The binder in this run covered a patch of the ribosome-associated translation inhibitor RaiA, from Burkholderiales, where the beginnings of two helices, the loops leading into them and a neighbouring strand come together. The binding effects described here may be plausible, but they and the structures behind them were computed, never measured.

Target sequence, possibly a single domain of the protein: MQNSLQILFRDIPSSEAIDAEIRKRVAKLEKLCGDLMSCQVSVESEANHKTQGKLFRVRVDVTAPGTELVVDGSRTSNEDAYVAVRDSFDAMTRQVEEFVQRRRGDVKTHTA

Starting binder: SVRAALREAAARLRSPEGVEEARRILEDIVRRHPELEDNLAIAMSAVYSLAKPGKFSPEEARERRALLRMELRSLAQ

Co-folded model of the target and the binder:
Amino acid sequence: MQNSLQILFRDIPSSEAIDAEIRKRVAKLEKLCGDLMSCQVSVESEANHKTQGKLFRVRVDVTAPGTELVVDGSRTSNEDAYVAVRDSFDAMTRQVEEFVQRRRGDVKTHTA
Amino acid sequence: SVRAALREAAARLRSPEGVEEARRILEDIVRRHPELEDNLAIAMSAVYSLAKPGKFSPEEARERRALLRMELRSLAQ
Repeated sequence: MQNSLQILFRDIPSSEAIDAEIRKRVAKLEKLCGDLMSCQVSVESEANHKTQGKLFRVRVDVTAPGTELVVDGSRTSNEDAYVAVRDSFDAMTRQVEEFVQRRRGDVKTHTA
Repeated sequence: SVRAALREAAARLRSPEGVEEARRILEDIVRRHPELEDNLAIAMSAVYSLAKPGKFSPEEARERRALLRMELRSLAQ
């Protein structure tokens, strides 16, 4: 999956340190689920004209077998870019954990 | 120069006592070179968080300083 990871910086210059932090957190997702196929992460700053400072928004899109998992970053934006990364990846971790549990076929079942 | 200042800030971040000086150096760069504000936005966000008393445990702060040093060294190239 690391070769299928895209990291995009939108309207801000790229950051080697943020890139490294994202790669570290993607590796943690891979430990939770070895079947993840690809990941795209975008980092952007928001609303410079509407706030006293910059808010960073981190979107995480993960392709898993049969589904796409998305954290759009709107609820995890933060003045600290590293916190925005952490919080978006914490949210994605919860979605991956749920995906893994559903795939194990917990016995509450396909019947209506 | 901007490059020399970035390297000085990174050197200061080797210890927790250097965080305030690193913050002042970065603020001075942006004041003197407003066109670099976007380039330094992530670094500024990190140093402001590190400067807040008690926000991070010592281990977390050390990790965050290492990341910020990596960023500043990259920018200094």

The binder made contact through its third and fourth helices. On the target side, I18, F56, A81 and Y82 offered a largely hydrophobic surface, with P13, S15, E16, A17, K54 and D80 around it. Each step modified the best design so far, which I call the parent.

The first step combined A to K at position 46, in helix 3, with E to Q at position 71, in helix 4. The alanine had rested on target Y82, and the glutamate had hydrogen-bonded to target S15. When modeled, the pair appeared to impair binding. No reliable pose emerged, so neither substitution could be singled out.

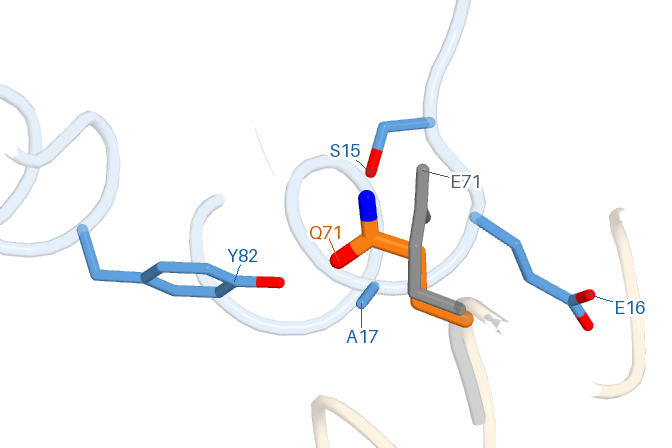
E to Q at position 71, laid onto the parent's pose near target S15, E16, A17 and Y82, with the old side chain gray, the new one orange and the target blue. Each close-up shows one of several predicted models, with close polar atoms joined by dashes; the text follows the consensus of the predictions, so the two can differ.

Next came D to E at position 38, where the aspartate had formed a salt bridge with target K54, and A to E at position 46, against target Y82. This form was predicted to perform worse than the parent. Its placement was again uncertain. Both pairs had put a long, charged side chain at 46, which may have suited the aromatic neighbour poorly.

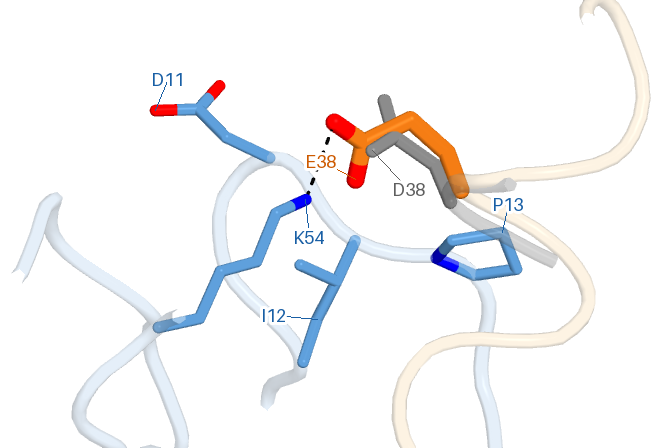
D to E at position 38, with target D11, I12, P13 and K54.

S to G at position 45 removed a helix 3 side chain that had lain against target D80 and hydrogen-bonded to the backbone of target A81. Its predicted effect was a large improvement in binding, and the variant became the parent. The glycine only grazed target E79 and D80, but binder E71 gained a hydrogen bond to target Y82. Glycine usually costs helix stability; here, I suspect, the room it freed let the binder seat better.

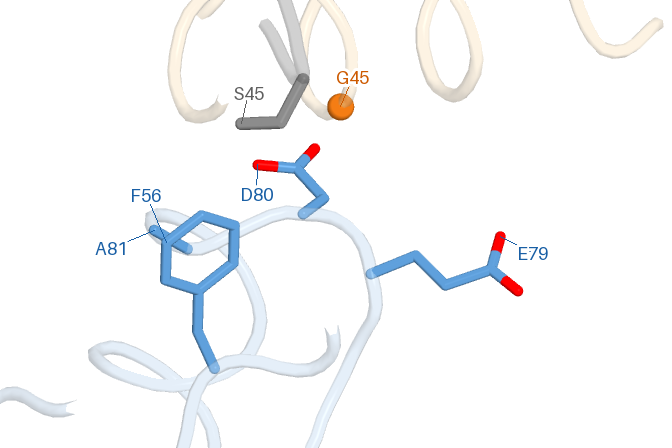
S to G at position 45, with target F56, E79, D80 and A81.

The following step was E to F at position 60, in helix 4, where the parent had a salt bridge to target R86. With this substitution, binding was expected to be much poorer. The ring scarcely reached R86, and target Y82 lost its contacts with binder I42 and E71. Binder R64 paired with target D80, but the disturbance around Y82 apparently mattered more.

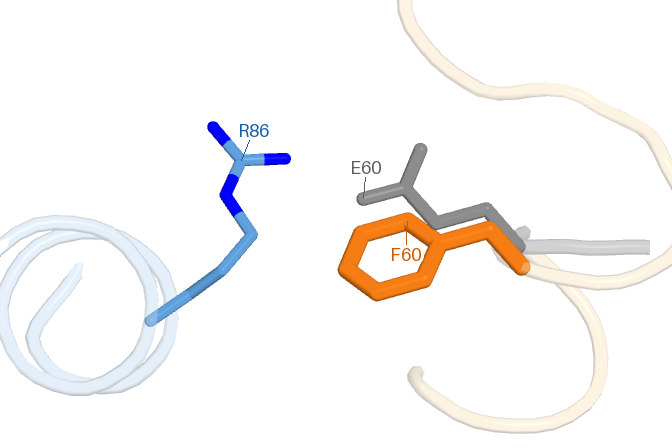
E to F at position 60, with target R86.

The binder was then changed by A to Y at position 41, which had touched target K54, and E to V at position 60, the partner of target R86. What followed in the prediction was a severe impairment. The tyrosine still lay on K54, the valine made no lasting contact, and the bond from binder E71 to target Y82 disappeared. The resemblance to the previous step pointed to position 60, without clearing the tyrosine.

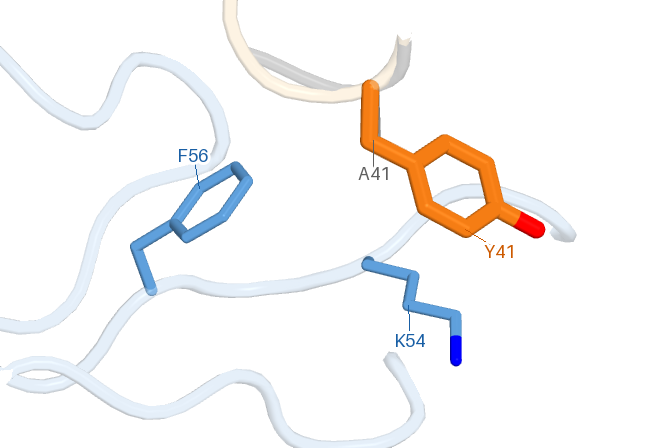
A to Y at position 41, with target K54 and F56.

M to F at position 70 replaced a helix 4 methionine that had leaned on target A17. In the model it appeared to enhance binding, and it was carried forward. The phenylalanine covered target E16 as well as A17, and binder K52 gained a salt bridge to target E79. A broad, rigid ring probably fitted over the small alanine better than a flexible chain had.

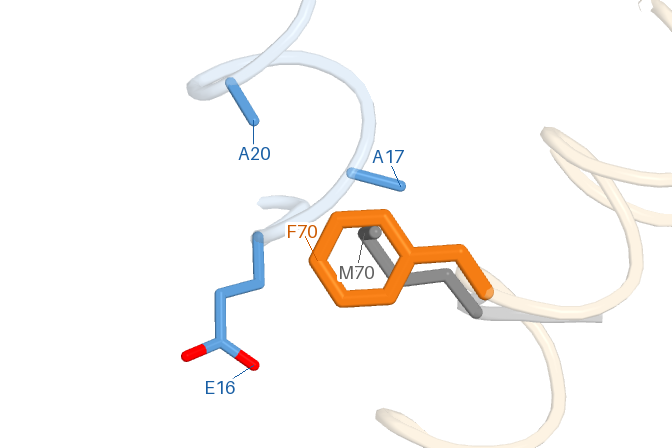
M to F at position 70, with target E16, A17 and A20.

A to E at position 11 altered a helix 1 residue with no steady target contact. This form was computed to perform on a par with the parent, which was retained. The glutamate likewise stayed clear of the interface.

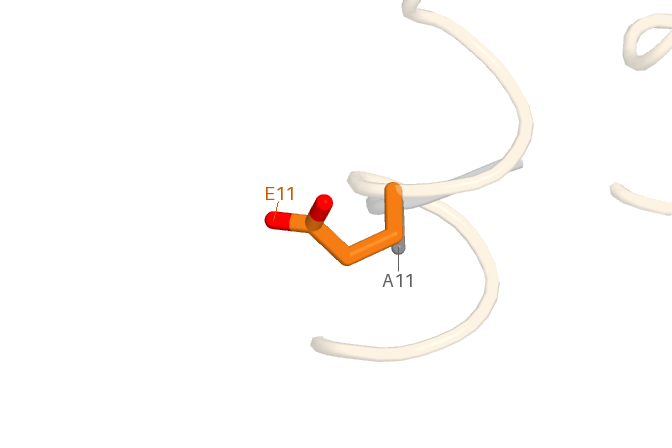
A to E at position 11, with no target residue near enough to draw.

S to V at position 49 was paired with S to R at position 74. The serines had hydrogen-bonded to target D80 and E16, respectively. Together the substitutions reduced predicted binding. The valine sat against target E79 and D80 and the arginine formed a salt bridge with E16, but binder I42 and A46 both came off target Y82. Valine cannot replace a hydroxyl's bond to a carboxylate, although either substitution could have been responsible.

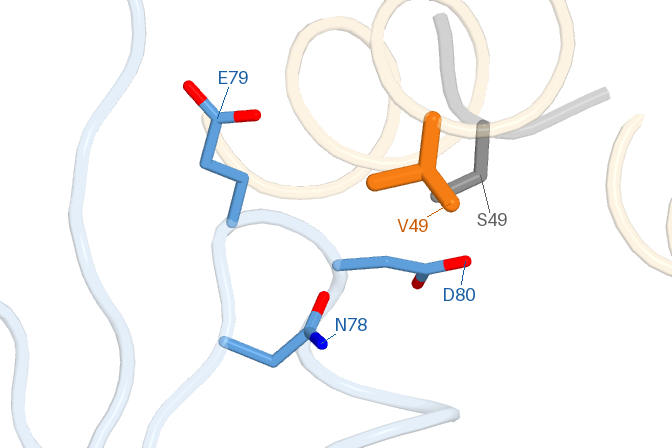
S to V at position 49, with target N78, E79 and D80.

Another step joined I to F at position 42 with A to K at position 46. The isoleucine had nestled among target I18, F56, A81 and Y82, and the alanine against Y82. With both made, binding was predicted to be far poorer. The complex had no dependable pose; enlarging residues on successive helical turns may have overfilled the interface.

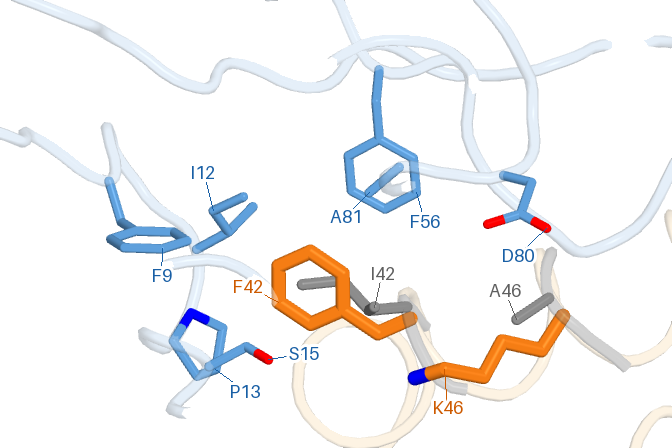
I to F at position 42 and A to K at position 46, with nearby target residues including P13, F56, D80 and A81.

Helix 4 was changed by E to Y at position 60 and R to W at position 64. The glutamate had paired with target R86, while the arginine had hydrogen-bonded to the backbone of target Y82, close to the like charges of target R25 and R86. The computed consequence was a large loss of binding. The tyrosine brushed target Y82 and V83, and the tryptophan lay on D80 and Y82. Binder E71 again lost its bond to Y82, perhaps displaced by the added bulk.

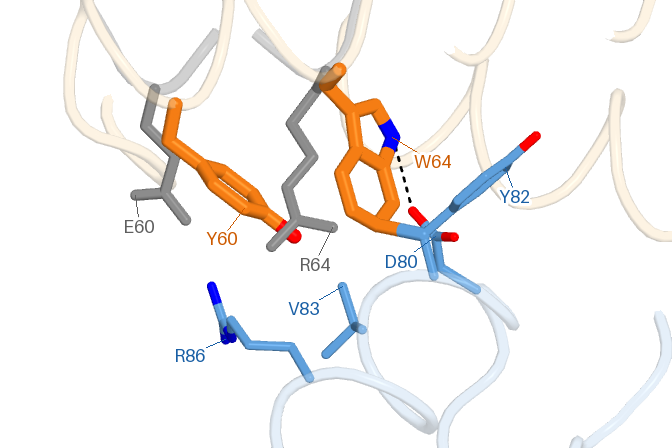
R to W at position 64 and E to Y at position 60, with target D80, Y82, V83 and R86.

D to L at position 38 was modeled next, the aspartate in this parent lying against target P13. It appeared to leave binding essentially unaffected, and was not kept. The leucine touched target I12 as well as P13, suggesting that this edge did not require a charge.

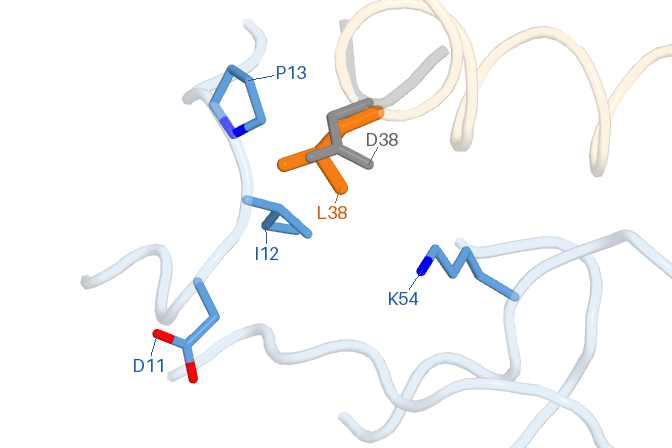
D to L at position 38, with target D11, I12, P13 and K54.

I to L at position 42 moved the branch point of the side chain that met target I18, F56, A81 and Y82. This form was predicted to perform far worse than the parent. Of those partners, leucine kept only F56; binder D38 also left target P13, and binder E71 lost its bond to Y82. Since the two residues are isomers, the site seemed to select for shape as well as hydrophobicity.

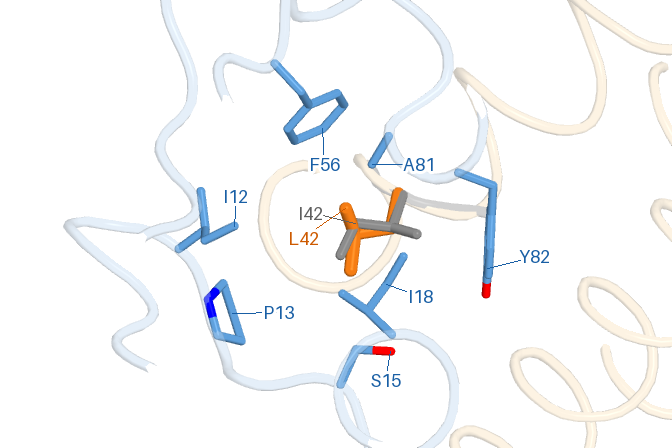
I to L at position 42, with surrounding target residues including I18, F56, A81 and Y82.

D to F at position 38 put a ring where the aspartate had touched target P13. Relative to the parent, it lowered predicted binding. The phenylalanine reached target D11, I12 and P13, so the contacts did not readily explain the loss. As leucine had been tolerated, the ring's size or rigidity was the likelier problem.

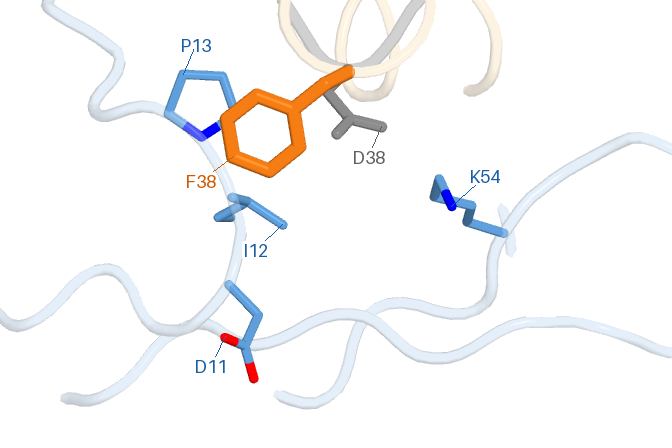
D to F at position 38, with target D11, I12, P13 and K54.

R to E at position 62 reversed a helix 4 charge that had no steady partner on the target. Binding was expected to be comparable, and the parent stayed. The glutamate found no partner either. The salt bridge from binder K52 to target E79 vanished, implying that it contributed little.

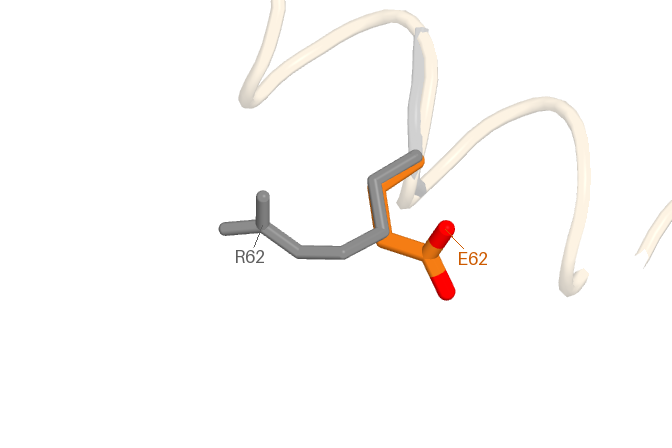
R to E at position 62, with no target residue near enough to draw.

The binder was next changed by K to L at position 55, a loop residue that had grazed target N78, and E to A at position 71, which had hydrogen-bonded to target S15 and Y82. The model showed a marked impairment. The leucine had no steady contact and the alanine hardly reached target A17. Binder I42 and R64 lost hold of target Y82, and the binder's own F56 left target V83. Removing the glutamate was the likelier cause, though it was not tested alone.

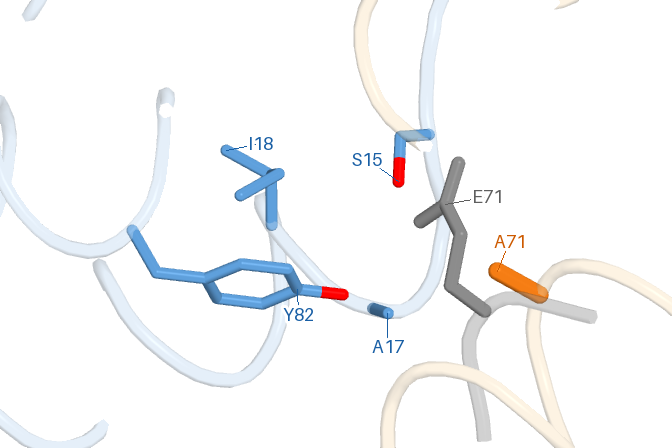
E to A at position 71, with target S15, A17, I18 and Y82.

A to E at position 11, away from the interface, returned alongside R to H at position 64, where the arginine had bonded to the backbone of target Y82 near target R25 and R86. The pair appeared to enhance modeled binding, and both substitutions passed into the new parent. The histidine hydrogen-bonded to target D80, while E11 still touched nothing. As E11 alone had been neutral, the histidine probably accounted for the gain, perhaps by easing charge repulsion without a tryptophan's bulk. The salt bridge from binder E60 to target R86 was lost, so it was evidently not indispensable.

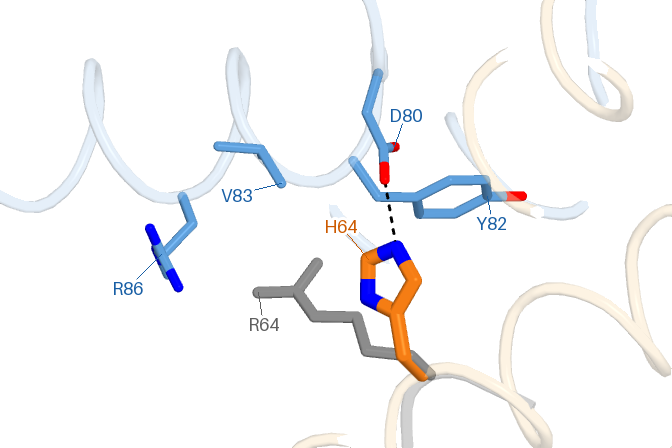
R to H at position 64, with target D80, Y82, V83 and R86.

A to Y at position 46 replaced an alanine that by now only skimmed target D80 and Y82. This form was computed to perform much worse than the parent. The tyrosine pressed on both residues, but binder I42 lost target Y82, and binder E71 lost both Y82 and A17. The ring seemed to act as a wedge, consistent with the earlier losses involving larger residues here.

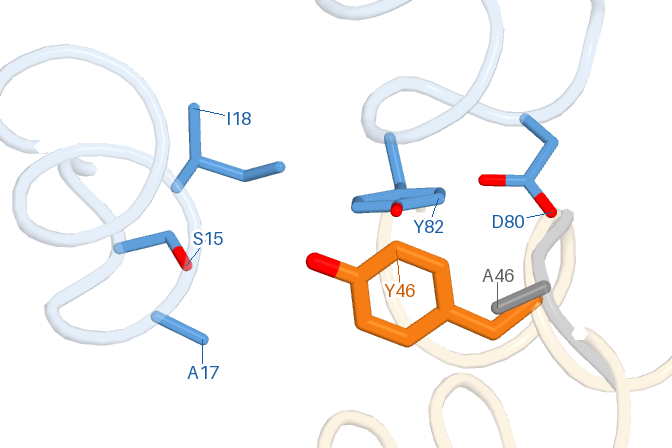
A to Y at position 46, with target S15, A17, I18, D80 and Y82.

E to Y at position 71 exchanged the glutamate that had hydrogen-bonded to target S15 and Y82 and rested on A17. It sharply reduced predicted binding. The tyrosine lay against S15 with neither hydrogen bond, and binder I42 slipped off Y82. Gains elsewhere, including the restored bridge from binder E60 to target R86, apparently could not replace a carboxylate linking two target hydroxyls.

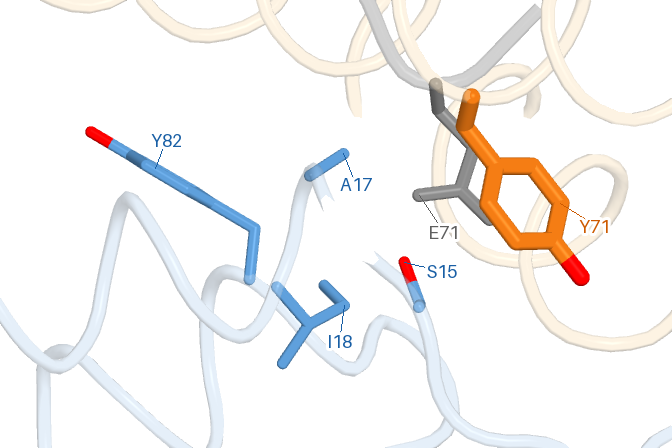
E to Y at position 71, with target S15, A17, I18 and Y82.

G to H at position 45 put a side chain back where glycine had made only glancing contact with target E79 and D80. Binding was expected to be poorer. The histidine nevertheless touched target G53, K54, F56 and E79 and hydrogen-bonded to the backbones of K54 and E79. Those contacts did not explain the loss, but since serine had also trailed glycine, a side chain here may have hindered close seating.

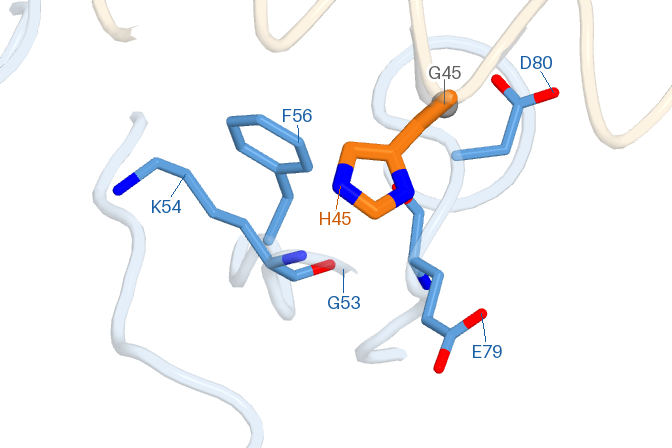
G to H at position 45, with target G53, K54, F56, E79 and D80.

The best design overall carried A to E at position 11, S to G at position 45, R to H at position 64 and M to F at position 70. It had a confidently modeled interface and was predicted to bind far better than the starting binder.

Final binder: SVRAALREAAERLRSPEGVEEARRILEDIVRRHPELEDNLAIAMGAVYSLAKPGKFSPEEAREHRALLRFELRSLAQ

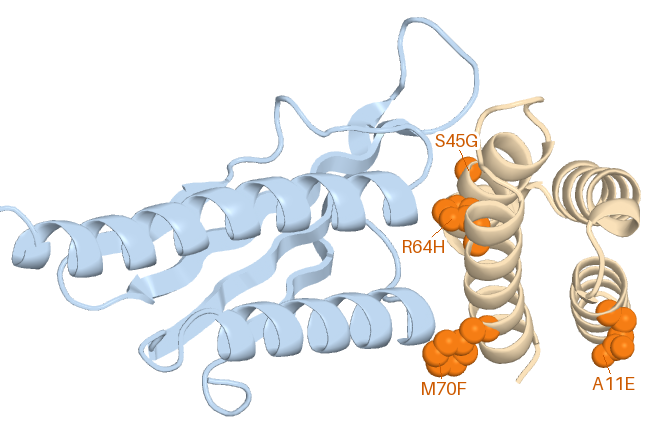
The final complex, with the target pale blue, the binder pale orange and the side chains that differ from the start as orange spheres.

The predictions favored a binder organized around target Y82, with isoleucine at 42 fitting among target I18, F56, A81 and Y82, and glutamate at 71 bonding to target S15 and Y82. Binder L67 also rested on that tyrosine. Along helix 3 they favored leaving room, with glycine at 45 and alanine at 46. Phenylalanine at 70 suited the surface over target A17, and histidine at 64 gave target D80 a compact polar partner. The serines at 49 and 74, bonded to target D80 and E16, and the glutamate at 60 were best left alone, while positions 11 and 62 tolerated glutamate and 38 accepted leucine.

The predictions disfavored bulk at 45 and 46, aromatic rings at 38 and 71, hydrophobic replacements at 60, and even leucine at 42. Above all, new contacts did not compensate when the hold of binder I42 or E71 on target Y82 was lost.